# Minibinder variants against a phage head-tail adaptor

The target is a phage head-tail adaptor from Bacilli.

Target sequence: MIFDRYVTFHDKSNRKYDPKQHKYVGDDTKVVKLRANVTDLGTEKSVQLFGDYKHRALVIRLTKEPPEKWSYLTLDGDSKKYVLNTMRTPLKYYTLIVGESDG

Starting binder sequence: DREERRKELLENLEEIREFLSEKHYKIFKLAFEGNNLEEIKKEIKPESSLKKFYKYLERVYKRLMKVYPKFKDKFEKYIWLIIAFEDFLFDNQ

In silico complex, binder last:
Amino acid sequence: MIFDRYVTFHDKSNRKYDPKQHKYVGDDTKVVKLRANVTDLGTEKSVQLFGDYKHRALVIRLTKEPPEKWSYLTLDGDSKKYVLNTMRTPLKYYTLIVGESDG
Amino acid sequence: DREERRKELLENLEEIREFLSEKHYKIFKLAFEGNNLEEIKKEIKPESSLKKFYKYLERVYKRLMKVYPKFKDKFEKYIWLIIAFEDFLFDNQ
Repeated sequence: MIFDRYVTFHDKSNRKYDPKQHKYVGDDTKVVKLRANVTDLGTEKSVQLFGDYKHRALVIRLTKEPPEKWSYLTLDGDSKKYVLNTMRTPLKYYTLIVGESDG
Repeated sequence: DREERRKELLENLEEIREFLSEKHYKIFKLAFEGNNLEEIKKEIKPESSLKKFYKYLERVYKRLMKVYPKFKDKFEKYIWLIIAFEDFLFDNQ
């Protein structure tokens, strides 16, 4: 098992509504960046867990505790957002099951 | 902590026991009870070398990655047991 990926945790709570644009504006906060092992859950298990096959799901293993508060994570600087489904420490690693998000 | 996590894994294992072969159930139980590779080999395949037994467990893991319970209310527990077994294999490499 190789911890060769970077997971960046983000928080949306710093966004503010702009009445002129009728939308929320401002940058999300980068909370922390951690080394991780990342594996794909697979299409069949993703369907079982999320109820459809449109959500890509990942298993993310960390050697350090993730932050208590975050909205989504990204991998290796890529813009694709993943949101938490569930988290446990089954034996040794802080382990997240995350699903791909549109927003 | 670690002992509580092992207890939870064993409880979840019992809930999905009906979806496992007797041999796979025994392997998972021994691993989650905190036995190392040599101890599990002694119980399951005492005639095998440690290297051959580790490769056997890798095949068990690969088969389990393709199998899941048909019942949705147990699927999450099954996934977490698979994840725990992968962690065990990594730690005993």

All structures and changes in binding described here come from computation, not measurement.

## Y68->E and W80->L

What happens when two of the binder's aromatic residues are replaced through Y68->E and W80->L?

The variant is predicted to bind far more weakly than the starting design, which serves as the reference. W80, on helix 5, lies against target T86, M87, R88, P90, T95 and I97, whereas leucine reaches only R88. On helix 4, E68 brings a negative charge near target E44. Lost packing and repulsion may both contribute.

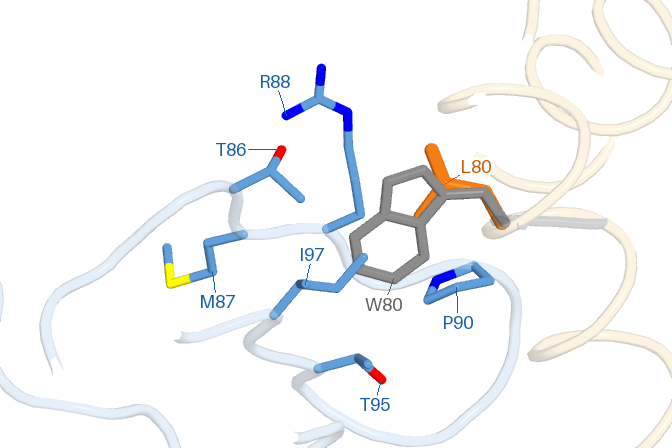
W80->L beside target T86, M87, R88, P90, T95 and I97, with the old side chain gray, the new one orange and target residues blue. Each close-up shows one of several predicted models, with close polar atoms joined by dashes; a bond that most other predictions lack is treated as absent in the text.

## D91->Q

How does the binder respond when D91->Q removes a charge from helix 5?

Predicted affinity is about the same. D91 forms a salt bridge with target K92 and a hydrogen bond with target Y93, while glutamine only grazes them, so these bonds appear dispensable.

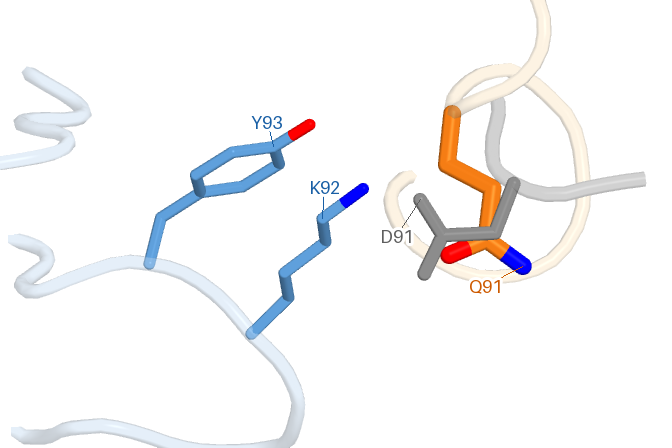
D91->Q beside target K92 and Y93.

## K66->R and E86->D

What comes of the charge-preserving edits K66->R and E86->D?

The variant ranks level with the reference. R66 brushes target E44 and K45, where lysine makes no lasting contact. The shorter D86 stops resting against target R61 but keeps the salt bridge to it, which may be enough.

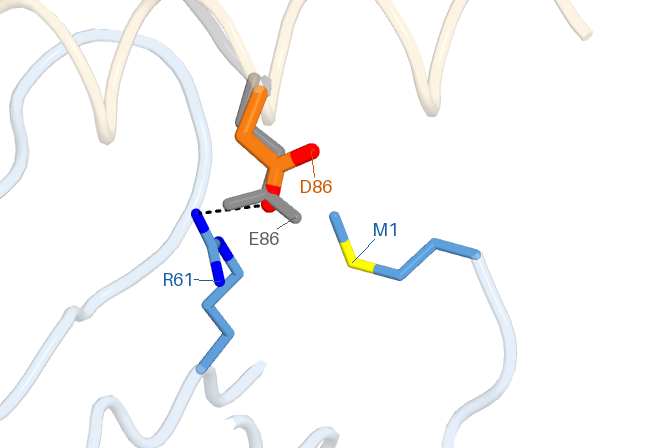
E86->D beside target M1 and R61.

## W80->M

What does W80->M do by itself?

It is predicted to impair binding. Methionine retains target R88 and P90 but gives up T86, M87, T95 and I97. A slim, flexible chain probably cannot cover this patch as tryptophan's broad ring system does.

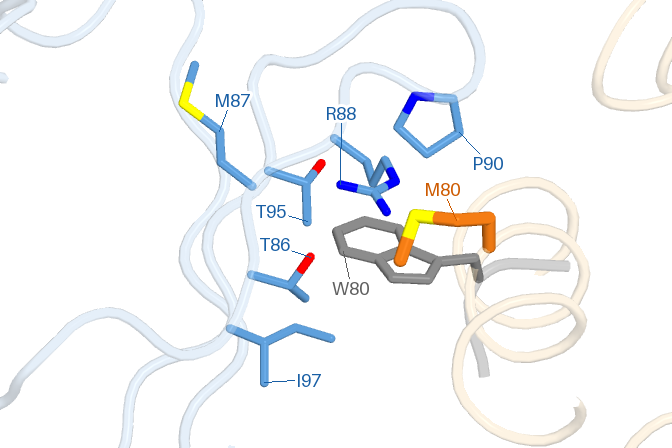
W80->M beside target T86, M87, R88, P90, T95 and I97.

## E76->F and A84->I

How does helix 5 fare with the hydrophobic edits E76->F and A84->I?

Predicted affinity decreases sharply. In the reference, E76 hydrogen-bonds to target T86 and A84 sits against target L91. The variant cannot be placed reliably on the target, so crowding by the larger side chains is only a guess, and neither edit can be singled out.

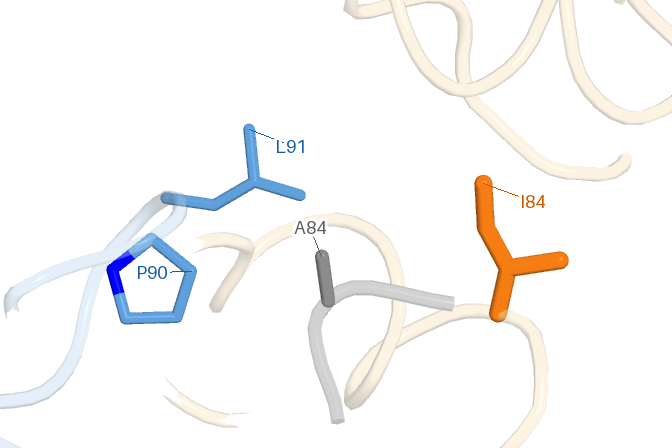
A84->I beside target P90 and L91, with the variant overlaid on the reference pose.

## A84->G and Q93->S

What if two side chains shrink through A84->G and Q93->S?

Predicted binding hardly changes. Glycine merely skims target P90 and L91, while binder D87 gains contact with L91, perhaps compensating for the missing methyl group. At the binder's tail, serine loses only a faint contact with target M1.

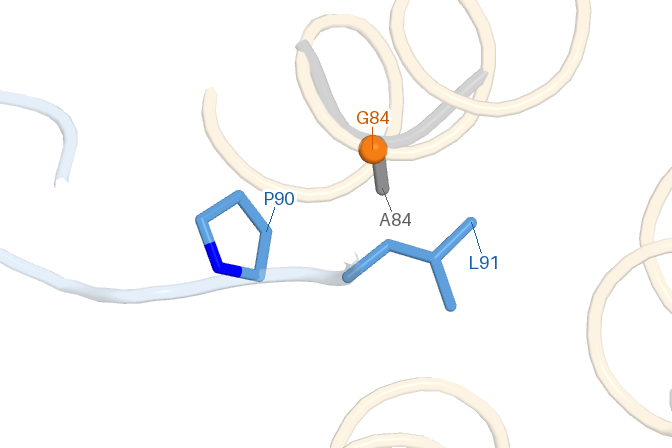
A84->G beside target P90 and L91.

## E76->R

Does the charge reversal E76->R matter?

The variant ranks about the same as the reference. Arginine hydrogen-bonds to target N85 in place of T86, suggesting that this position needs no particular charge.

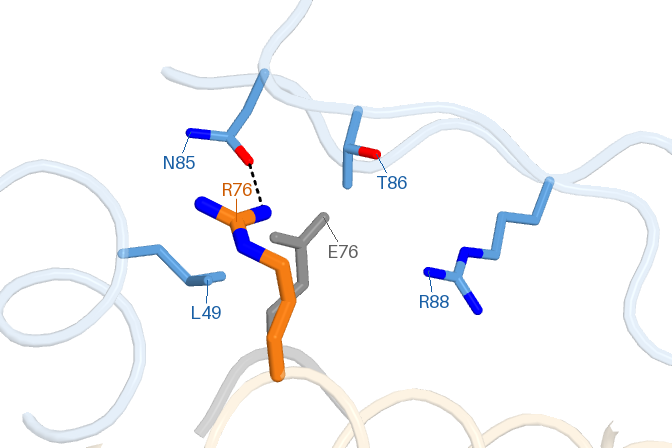
E76->R beside target L49, N85, T86 and R88.

## Y68->T and I79->E

What is the effect of pairing Y68->T with I79->E?

Predicted affinity holds steady. T68 still meets target E44 and Q48, and E79 stays against target L41 and K45 while adding a salt bridge to K45. The backbone of binder P69 and K70 gains hydrogen bonds to target Q48, but bonds to target T86 and Y93 disappear. Gains and losses may cancel.

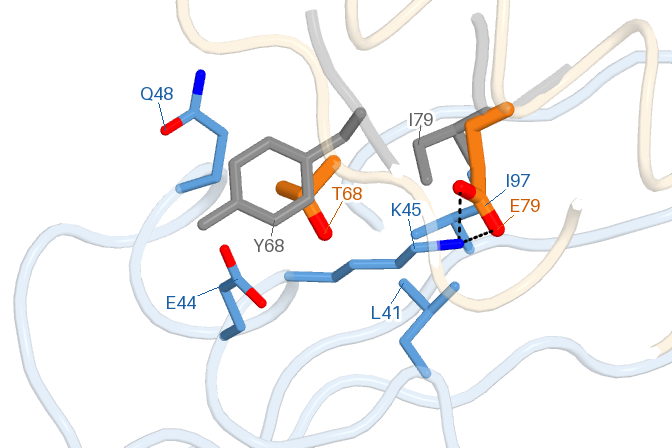
I79->E and Y68->T beside target L41, E44, K45, Q48 and I97.

## I79->A

What follows when I79->A trims this helix 5 side chain?

The ranking is essentially unchanged. Alanine no longer reaches target L41 and K45, so isoleucine's contacts there seem to contribute little.

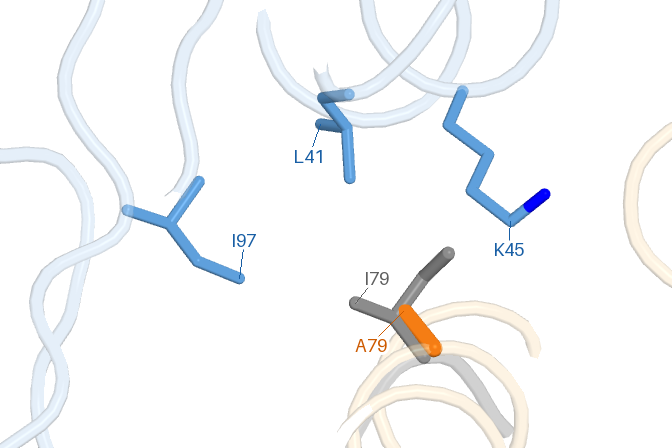
I79->A beside target L41, K45 and I97.

## D91->E

Does lengthening an acid through D91->E make a difference?

The variant is predicted to bind about as tightly as the reference. Glutamate keeps the salt bridge to target K92 and the hydrogen bond to target Y93. It also leans on K92, with no evident benefit.

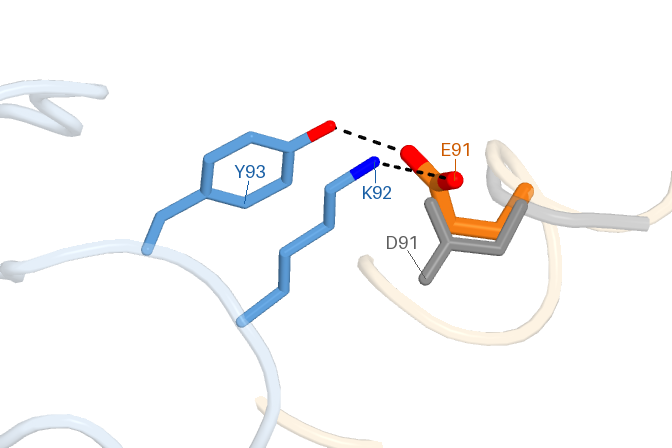
D91->E beside target K92 and Y93.

## F75->Y and I83->F

How does the design do with F75->Y and I83->F, both on helix 5?

It ranks far lower. F75 nestles against target K45, Q48 and L49, whereas tyrosine keeps only L49, adding a hydrogen bond to its backbone. I83 touches target V59 and I97, and phenylalanine extends to L41, K45 and P90 too. More contact need not mean a better fit: either the added bulk or the new hydroxyl may unseat the helix.

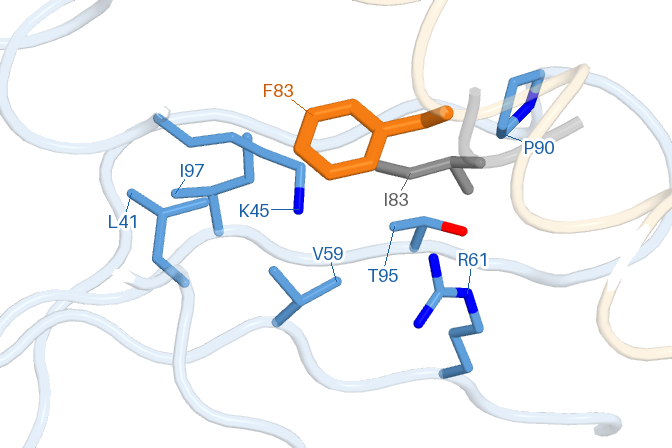
I83->F beside target L41, K45, V59, P90 and I97.

## R5->K

What does R5->K do on helix 1?

Predicted binding stays much the same. Lysine keeps contact with target T89 but loses P90 and the hydrogen bond to the L91 backbone. Arginine's extra reach appears optional.

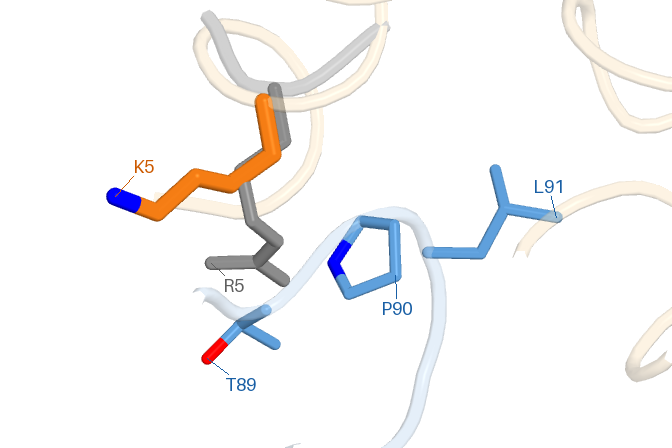
R5->K beside target T89, P90 and L91.

## I83->Y

How does I83->Y fare as a single edit?

The variant is predicted to bind more weakly. Tyrosine keeps target V59 but trades I97 for P90, and binder D87 loses its salt bridge to target R61. A large ring probably fits this site poorly and disturbs its neighbours.

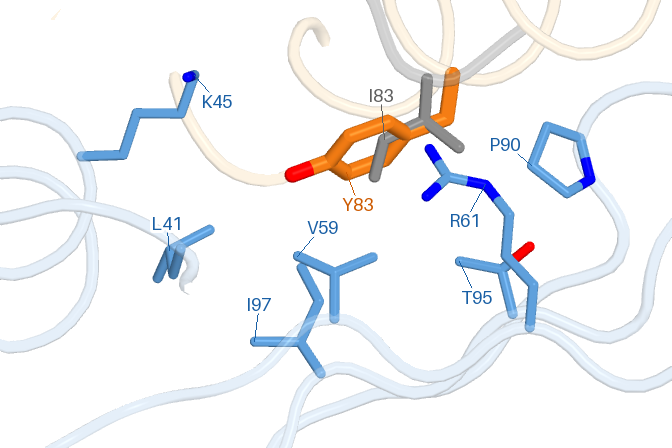
I83->Y beside target V59, R61, P90 and I97.

## E86->N and D91->F

What happens when E86->N and D91->F remove two acids at once?

The pair is predicted to impair binding severely. Neither new residue can form the reference's salt bridges to target R61 and K92, though the modelled complex is too uncertain to show contacts. Since D91->Q is tolerated, losing that charge alone is an unlikely cause. The loss at 86, the ring at 91 or the combination may be responsible.

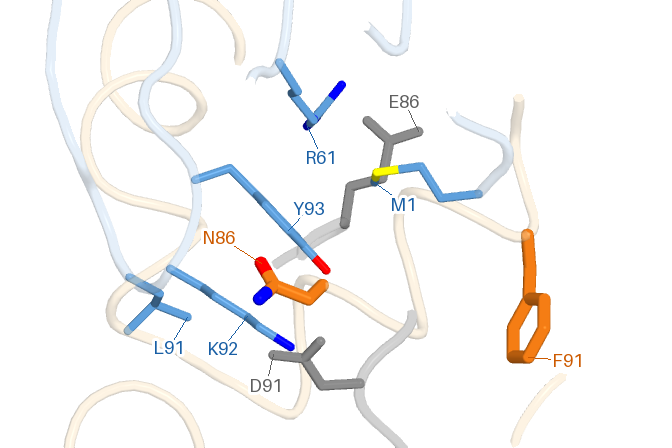
D91->F and E86->N beside target M1, R61, L91, K92 and Y93, with the variant overlaid on the reference pose.

## Y68->V

What does Y68->V do on helix 4?

Predicted affinity increases greatly, and this variant becomes the reference. Tyrosine rests against target E44 and Q48, while valine has no lasting target contact. The backbone of binder P69 gains a hydrogen bond to target Q48, and binder D87 meets target M1.

Removing the ring may let the binder settle better. However, the step combining Y68->T with I79->E makes the same backbone bond without ranking higher, so the contacts do not fully explain the gain.

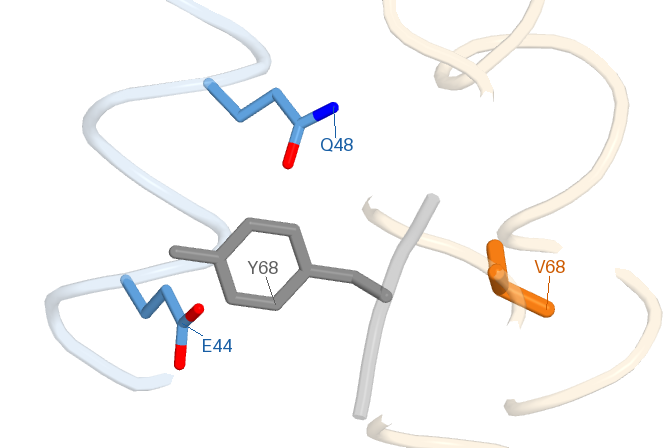
Y68->V beside target E44 and Q48.

## I83->T

With V68 carried forward, what is the effect of I83->T?

The variant ranks far lower than the new reference. Isoleucine sits against target I97, but threonine makes only glancing contact with target R61, P90 and T95. Binder D87 and F90 also lose interactions with target M1. Taken with the aromatic variants, this suggests that position 83 needs a medium-sized hydrophobic side chain.

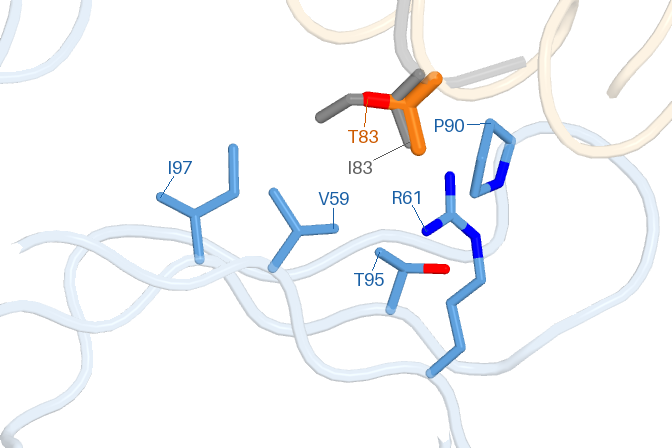
I83->T beside target V59, R61, P90, T95 and I97.

## P69->L and F90->G

What comes of adding P69->L and F90->G to the V68 design?

The variant is predicted to bind more tightly, and both edits join the reference. L69 keeps the backbone hydrogen bond to target Q48 and adds contact with target E44. G90 gives up the ring's contact with target M1 but preserves the hydrogen bond between their backbones, which needs no side chain. Leucine's added packing may help, although neither edit is tested alone.

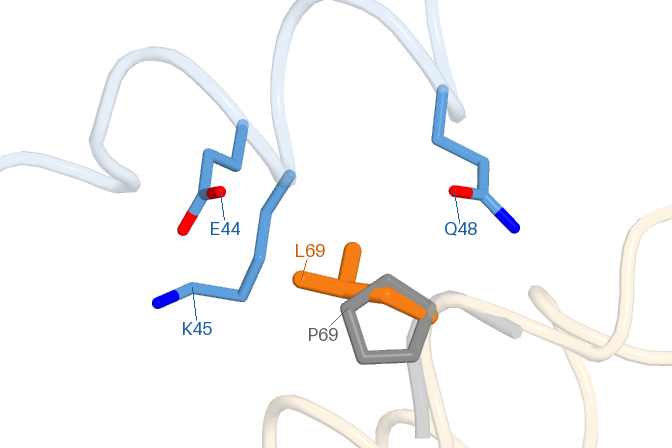
P69->L beside target E44, K45 and Q48.

## Y68->V, P69->L and F90->G together

Which design ranks highest overall?

The one carrying Y68->V, P69->L and F90->G does. It is predicted to bind far more tightly than the starting design, and its interface is modelled with confidence.

Final binder sequence: DREERRKELLENLEEIREFLSEKHYKIFKLAFEGNNLEEIKKEIKPESSLKKFYKYLERVYKRLMKVVLKFKDKFEKYIWLIIAFEDFLGDNQ

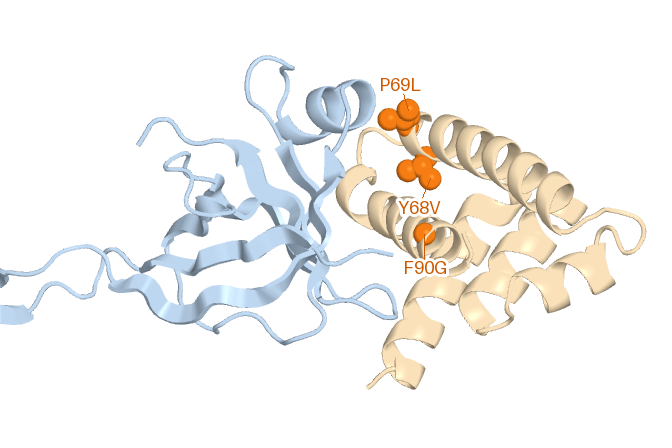
The final complex, with the target pale blue, the binder pale orange and side chains that differ from the start as orange spheres.

What does this target want from a binder?

The predictions favor a hydrophobic core on binder helix 5, with a broad tryptophan at 80 covering the target patch around R88, P90 and I97, and an isoleucine at 83 against I97. F75, against target K45, Q48 and L49, also looks worth keeping, though it is never edited alone.

Around that core, binder acids at 86, 87 and 91 pair with target R61 and K92. Either acid serves at 86, and 91 also accepts glutamine. The predictions further favor valine at 68, and leucine at 69 together with glycine at 90. Binder positions 5, 76 and 79 allow some variation, and 84 takes alanine or glycine.

The predictions argue against shrinking W80 and against an aromatic or small polar residue at 83. They also disfavor pairing E76->F with A84->I, or E86->N with D91->F.